# Nanobody variants against the addiction module antidote protein

The target was a bacterial addiction module antidote protein.

Target sequence: MSRPETFHRFDVTEHLTTEADMAVYLEACLEEGDPKLIAAALGDIARARGMTQIARDAGIGRESLYRALSTEGNPEFATIMKVVRALGFKLSVMGTSDTLDTLDKRSA

Starting nanobody, numbered sequentially along its chain: QLQLVESGGGLVQAGGSLRLSCTASGSSPIMGWFRQGPGKEREFVAYIIRAGGRTYYADSVKGRFTISRDNAKNTLYLQMNSLKSEDTAVYYCAAYDIYAGEFSVWGKGTRVTVSS

This is the structural model for those sequences.
């Protein structure tokens, strides 16, 4: 009986109730560009959607998925992509050419 | 280390309004406001997710308080309208640590006193 209820009461996964909420949450972490945040965010979303369901849809053992998306996990990219697909999301890339402030080329 | 600095607290009459600000020294995808009234435990007020501006509120403040953020300035706001004496508290800005699964970075707080 050592679960601190205070930490439970602030679990944002209880507020991630729609796919739109989950997508916005993941997008915020992707915009940070920190891969550790991306994995952690997928873990939060998987728990909000139901870890058992996501594990089933991803074709991954439930305990393996828990460990992979934990704070100490280091999931392979293949695992990340399976989870992303199971959640119904796609990853995309955009250039980050720093908005071309060195390129006042639009004015040239 | 992420640092959070609140401002904008003060004395206000019941029914009045006040806007709190919190400046962050770095990036955080989820930020929020908590408060601690006299003799009470710290309680959740609101949080916002940076992407999309998705917001979440405690029932006690819905319709009266509005959380927002200015991403260019790394600044979080709390607009408090229709203030009541029970809103008297120290208000804390906080940032969610996804790895810890909790709000774990806190400002020093700013005091709001609602006089009757």
């Amino acid at each position: 009986m050592s679960r601190p209820e205070t930490f439970h009461r602030f679990d944002v996964t209880e507020h991630l109730t729609t796919e739109a909420d989950m997508a916005v949450y993941l997008e915020a972490c992707l915009e940070e560009g920190d891969p550790k945040l991306i994995a952690a965010a997928l873990g939060d979303i998987a728990r909000a959607r139901g870890m058992t369901q996501i594990a089933r849809d991803a074709g991954i053992g439930r305990e393996s998925l828990y460990r992979a998306l934990s704070t100490e996990g280091n999931p392979e990219f293949a695992t990340i992509m399976k989870v992303v697909r199971a959640l119904g999301f796609k990853l995309s890339v955009m250039g980050t050419s720093d908005t071309l402030d060195t390129l006042d080329k639009r004015s040239a | 280390q992420l640092q959070l600095v609140e401002s904008g607290g003060g004395l206000v009459q019941a029914g009045g309004s006040l806007r709190l600000s919190c400046t962050a020294s770095g990036s955080s995808p989820i930020m929020g406001w908590f408060r601690q009234g006299p003799g009470k435990e710290r309680e959740f007020v609101a949080y916002i997710i940076r992407a999309g501006g998705r917001t979440y509120y405690a029932d006690s403040v819905k319709g009266r308080f509005t959380i927002s953020r200015d991403n260019a300035k790394n600044t979080l706001y709390l607009q408090m309208n229709s203030l009541k004496s029970e809103d008297t508290a120290v208000y804390y800005c906080a940032a969610y640590d996804i790895y810890a699964g909790e709000f774990s970075v806190w400002g020093k707080g700013t005091r709001v006193t609602v006089s009757s």

All the structures and binding outcomes here were computed, not measured.

## Around the target's helices and V12

The first trial replaced I with L at binder position 49, and the variant was predicted to bind worse than the reference, meaning the best design so far, here the starting one. I49 had rested against target V24, whereas the leucine variant could not be placed reliably. Since the two side chains are the same size, the position of the branch may have mattered.

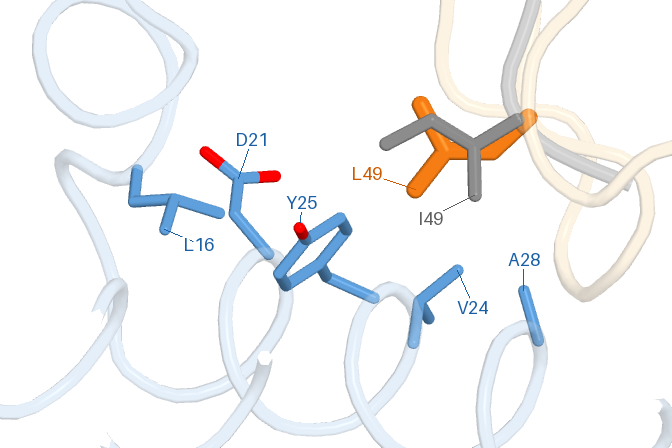
I to L at position 49, with the old side chain in gray, the new in orange, and target residues including D21, V24 and Y25 in blue. Each close-up shows one of several predicted models, with close polar atoms joined by dashes; the discussion ignores those that don't recur across predictions.

With Y to T at position 56, the predicted advantage went to the reference. Y56 had lain against target H15 and D21 and hydrogen-bonded to D21. The variant had no dependable pose, but threonine was probably too short to put its hydroxyl in the same place.

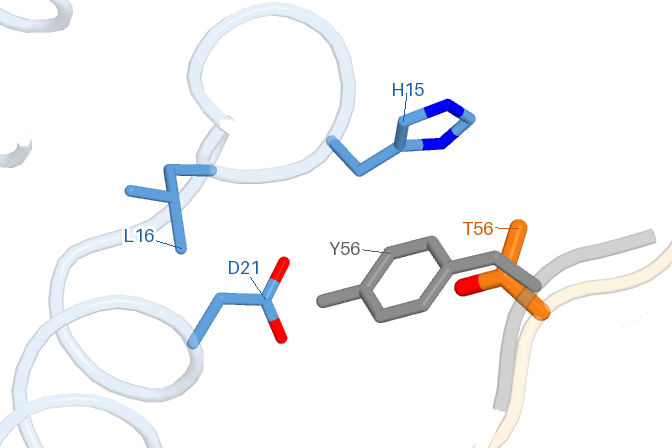
Y to T at position 56, with target H15, L16 and D21.

After P to M at position 29, the binder's modelled hold was weaker. P29 had sat against target A28 and E32, and where methionine would lie was uncertain. Proline's compact ring may have both fitted that surface and stiffened the binder's loop.

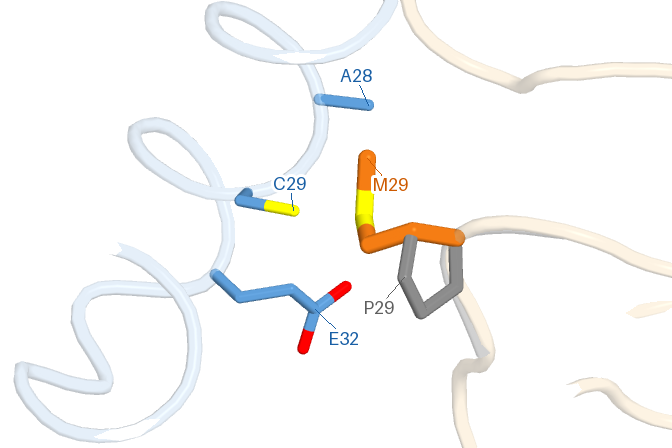
P to M at position 29, overlaid on the earlier pose, with target A28, C29 and E32.

I to Y at position 98 gave a poorer predicted binder than the reference. I98 had occupied a hydrophobic patch formed by target Y25, C29 and L37. No convincing complex emerged with tyrosine, whose large ring may have been too much for the space.

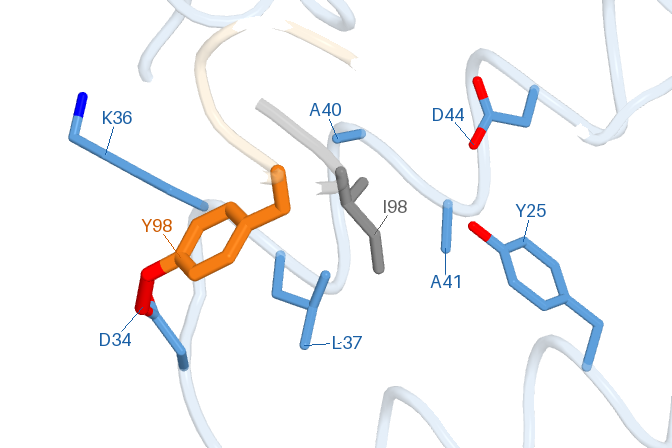
I to Y at position 98, with target Y25, L37, A40 and their neighbours.

For A to I at position 51, the computed comparison favored the reference. A51 had been tucked against target E27 and A28, and the variant's placement was unresolved. So close to a helix, there was probably little room for a branched side chain.

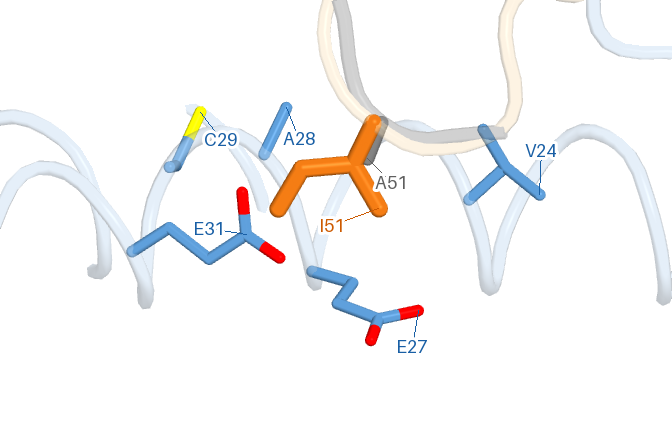
A to I at position 51, overlaid on the earlier pose, with target V24, E27, A28 and E31.

Y to E at position 96 weakened the predicted hold. Y96 had leaned on target V12, while the glutamate variant gave no trustworthy arrangement. A likely cost was the loss of an aromatic surface beside that nonpolar side chain.

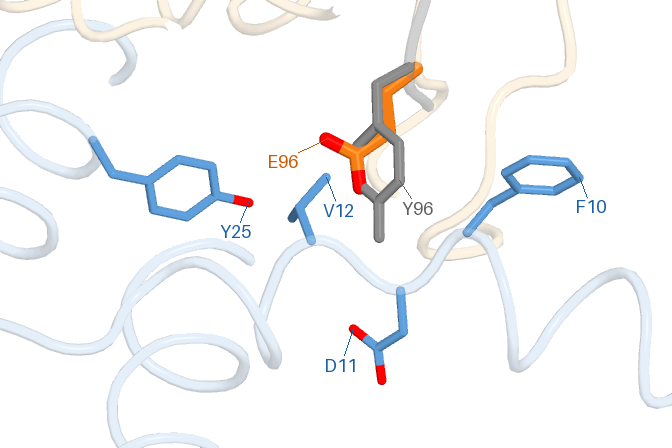
Y to E at position 96, overlaid on the earlier pose, with target F10, D11, V12 and Y25.

The variant with A to M at position 51 was expected to bind less well than the reference. Its pose was too uncertain to show what became of alanine's contacts with target E27 and A28. With flexible methionine and branched isoleucine both disfavored, size seemed the likelier problem.

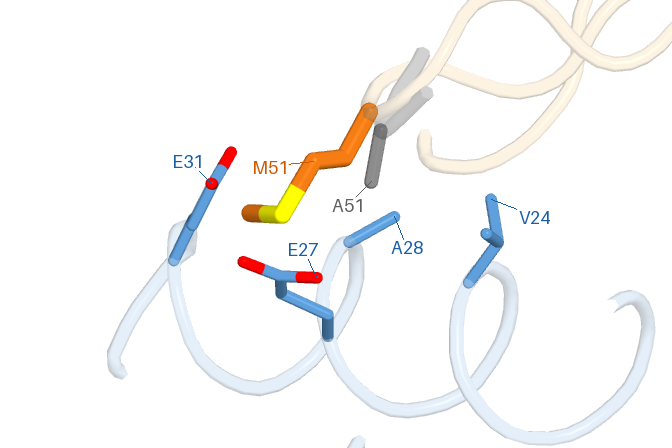
A to M at position 51, overlaid on the earlier pose, with target V24, E27, A28 and E31.

Set against the reference, R to V at position 50 came out behind in predicted binding. R50 had formed a salt bridge with target E32. The variant could not be positioned with confidence, but a short, neutral valine has no way to supply that charge pairing.

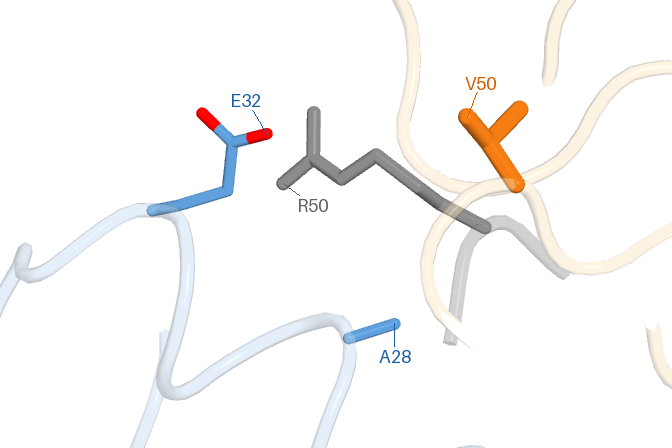
R to V at position 50, with target A28 and E32.

## The target's N-terminal loop and its neighbours

G to R at position 101 strengthened the modelled hold. Glycine had made no consistent contact, whereas arginine lay against target D11 and formed a salt bridge with D44, apparently outweighing the nearby positive charge of target R47. Elsewhere, binder Y96 gained contact with target D11 and a hydrogen bond to the V12 backbone, and binder E102 met target R9. This variant became the reference.

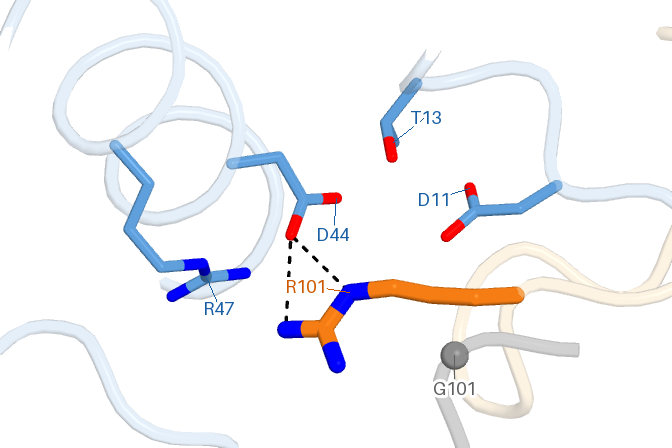
G to R at position 101, with target D11, T13, D44 and R47.

E to W at position 102 was predicted to bind about as well as the new reference. Tryptophan kept the contact with target R9 and also reached R3, while binder R54 stopped packing against target D21. The extra surface brought no evident net benefit, and E102 stayed.

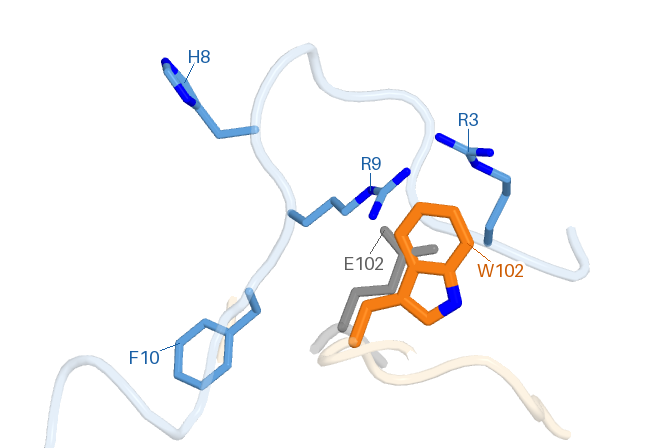
E to W at position 102, with target R3, H8, R9 and F10.

Y to W at position 47 roughly tied with the reference in computed binding. Like tyrosine, tryptophan touched target F10, V12 and H15 and hydrogen-bonded to H15. It also reached target L16, and binder F44 gained contact with target H15. The rings seemed to do much the same job in this setting, and Y47 was retained.

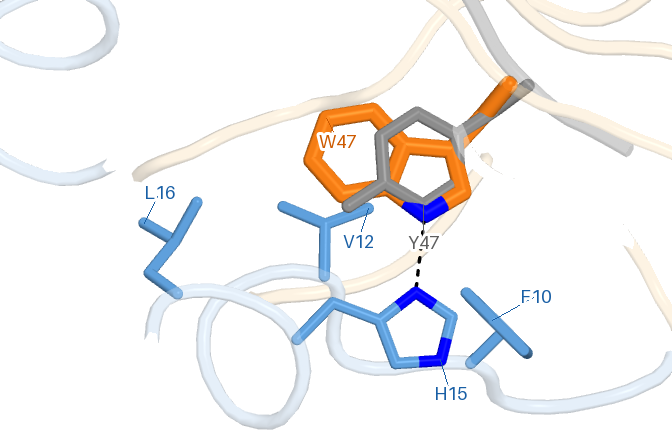
Y to W at position 47, with target F10, V12, H15 and L16.

## The patch around target L37

With I to V at position 98, the predicted hold was stronger. In the reference, I98 touched target C29 and L37. Valine kept only L37, but binder S27 gained a hydrogen bond to target E32. The smaller side chain may have let the neighbouring loops settle better, which would fit the result with bulky tyrosine. V98 was carried forward alongside R101.

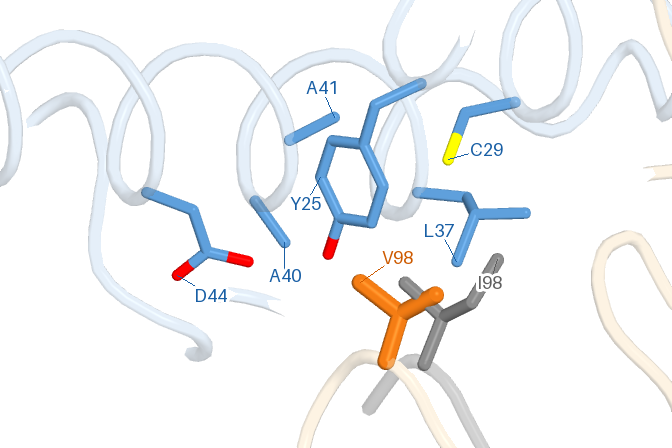
I to V at position 98, with target Y25, C29, L37 and nearby residues.

Y to L at position 99 made a better predicted binder than the reference. Y99 had contacted target K36, L37, A40 and T71, with hydrogen bonds to D34 and the L37 backbone. Leucine kept K36, L37 and T71 without those bonds. Meanwhile binder V98 picked up target C29, and binder Y96 no longer packed against target D11. These contacts did not readily explain the gain, though a smaller nonpolar side chain may have fitted more comfortably. L99 joined the reference.

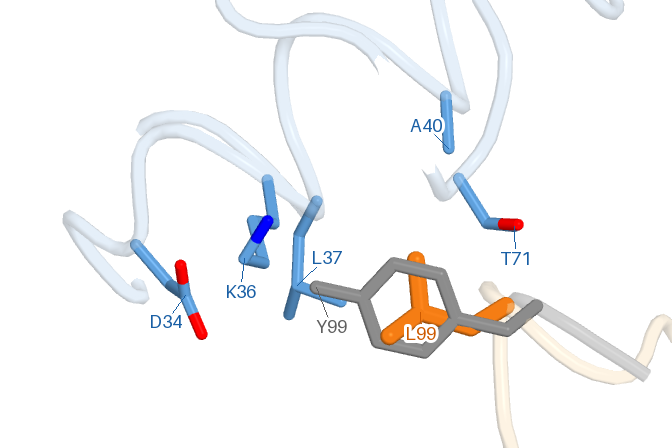
Y to L at position 99, with target D34, K36, L37, A40 and T71.

## Target F10, V12 and the nearby aspartates

For Y to R at position 96, the prediction favored the reference by a wide margin. Y96 by now covered target V12 and hydrogen-bonded to both its backbone and D11. The arginine variant had no reliable pose. Since neither charge had been tolerated here, the position probably depended on tyrosine's combination of ring packing and hydrogen bonding.

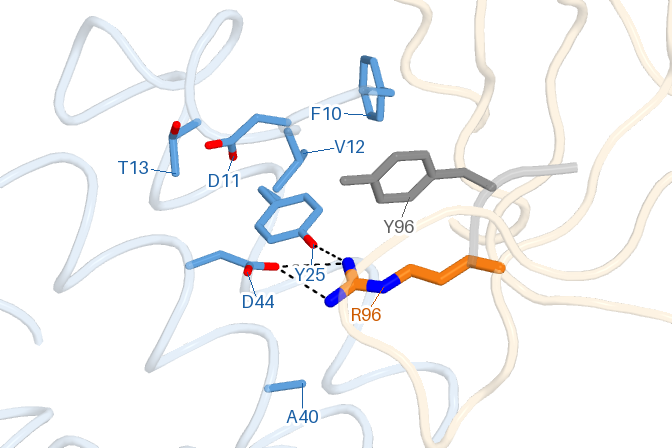
Y to R at position 96, with target residues including D11, V12, Y25 and D44.

F to Y at position 103 left the modelled hold far weaker. F103 had touched target F10 and V12, but tyrosine kept only F10, although binder V98 gained contact with target Y25. The added hydroxyl may have been costly to bury, displacing the ring from this hydrophobic spot.

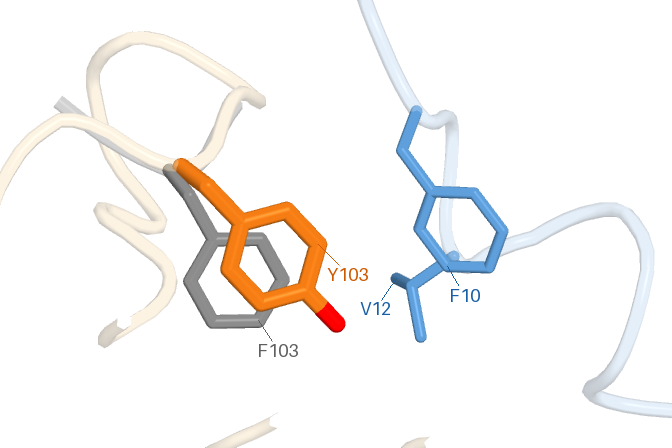
F to Y at position 103, with target F10 and V12.

Y to W at position 47, now tried with V98 and L99 present, gave a worse predicted binder than the reference. Both rings contacted target F10, V12 and H15 and hydrogen-bonded to H15. Binder I49 also gained target Y25, and binder R54 gained target V24, so the contacts did not account for the loss. Tryptophan did not reach target L16 this time, and its effect seemed to depend on the surrounding sequence.

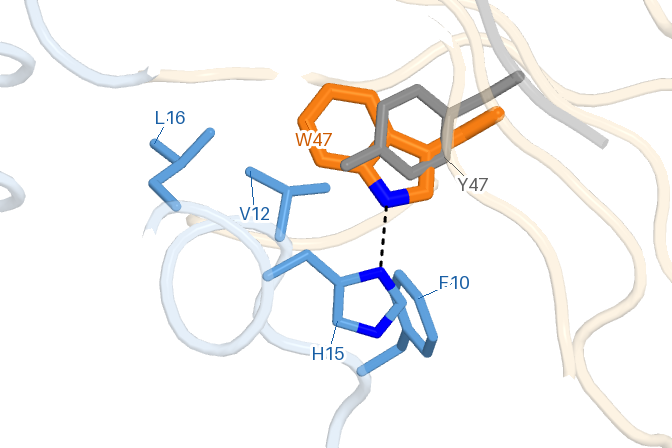
Y to W at position 47, shown among target F10, V12, H15 and L16.

R to K at position 101 came out about level with the reference in predicted binding. Lysine preserved the salt bridge to target D44 and remained near R47. It lost the contact with target D11, and binder L99 lost target K36. The tie suggested that a positive charge reaching D44 mattered more than arginine's particular shape. R101 stayed.

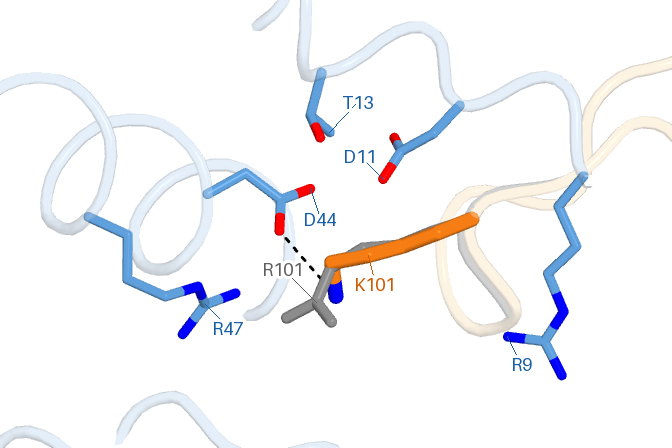
R to K at position 101, with target R9, D11, T13, D44 and R47.

## The interface as a whole

The best design combined G to R at position 101, I to V at position 98 and Y to L at position 99. It was predicted to bind far better than the start, with moderate confidence in the modelled interface.

Its sequence: QLQLVESGGGLVQAGGSLRLSCTASGSSPIMGWFRQGPGKEREFVAYIIRAGGRTYYADSVKGRFTISRDNAKNTLYLQMNSLKSEDTAVYYCAAYDVLAREFSVWGKGTRVTVSS

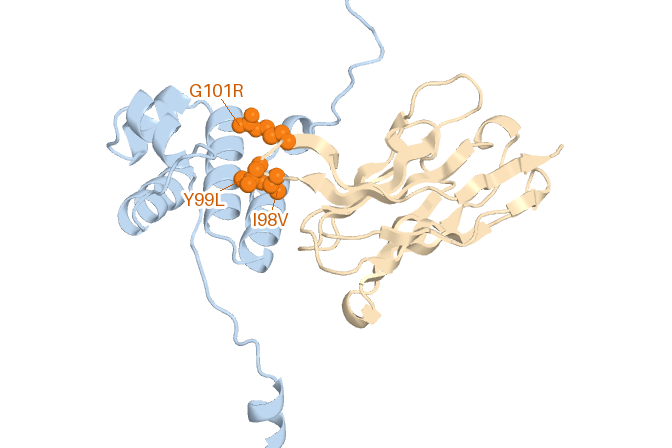
The whole final complex, with the target in pale blue, the binder in pale orange and the side chains that differ from the start as orange spheres.

The predictions favored an aromatic surface against target F10, V12 and H15, supplied by binder Y47, Y56, Y96 and F103, together with F34 and F44, which were not varied. Around target L37 they preferred modest aliphatic side chains, valine at binder position 98 and leucine at 99. Along the target helix bearing V24 and A28, binder P29, I49 and A51 did better than the replacements tried.

They also favored positive side chains facing the target's acids: R50 toward target E31 and E32, and arginine or lysine at 101 toward target D44. Binder R54, also not varied, paired with target D21.

The replacements to avoid, on these predictions, were above all arginine at 96 and tyrosine at 103. Also disfavored were glutamate at 96, extra bulk at 29, 51 or 98, leucine at 49, and short side chains in place of R50 or Y56. Tryptophan at 47 or 102 was at best neutral, even when it touched more of the target.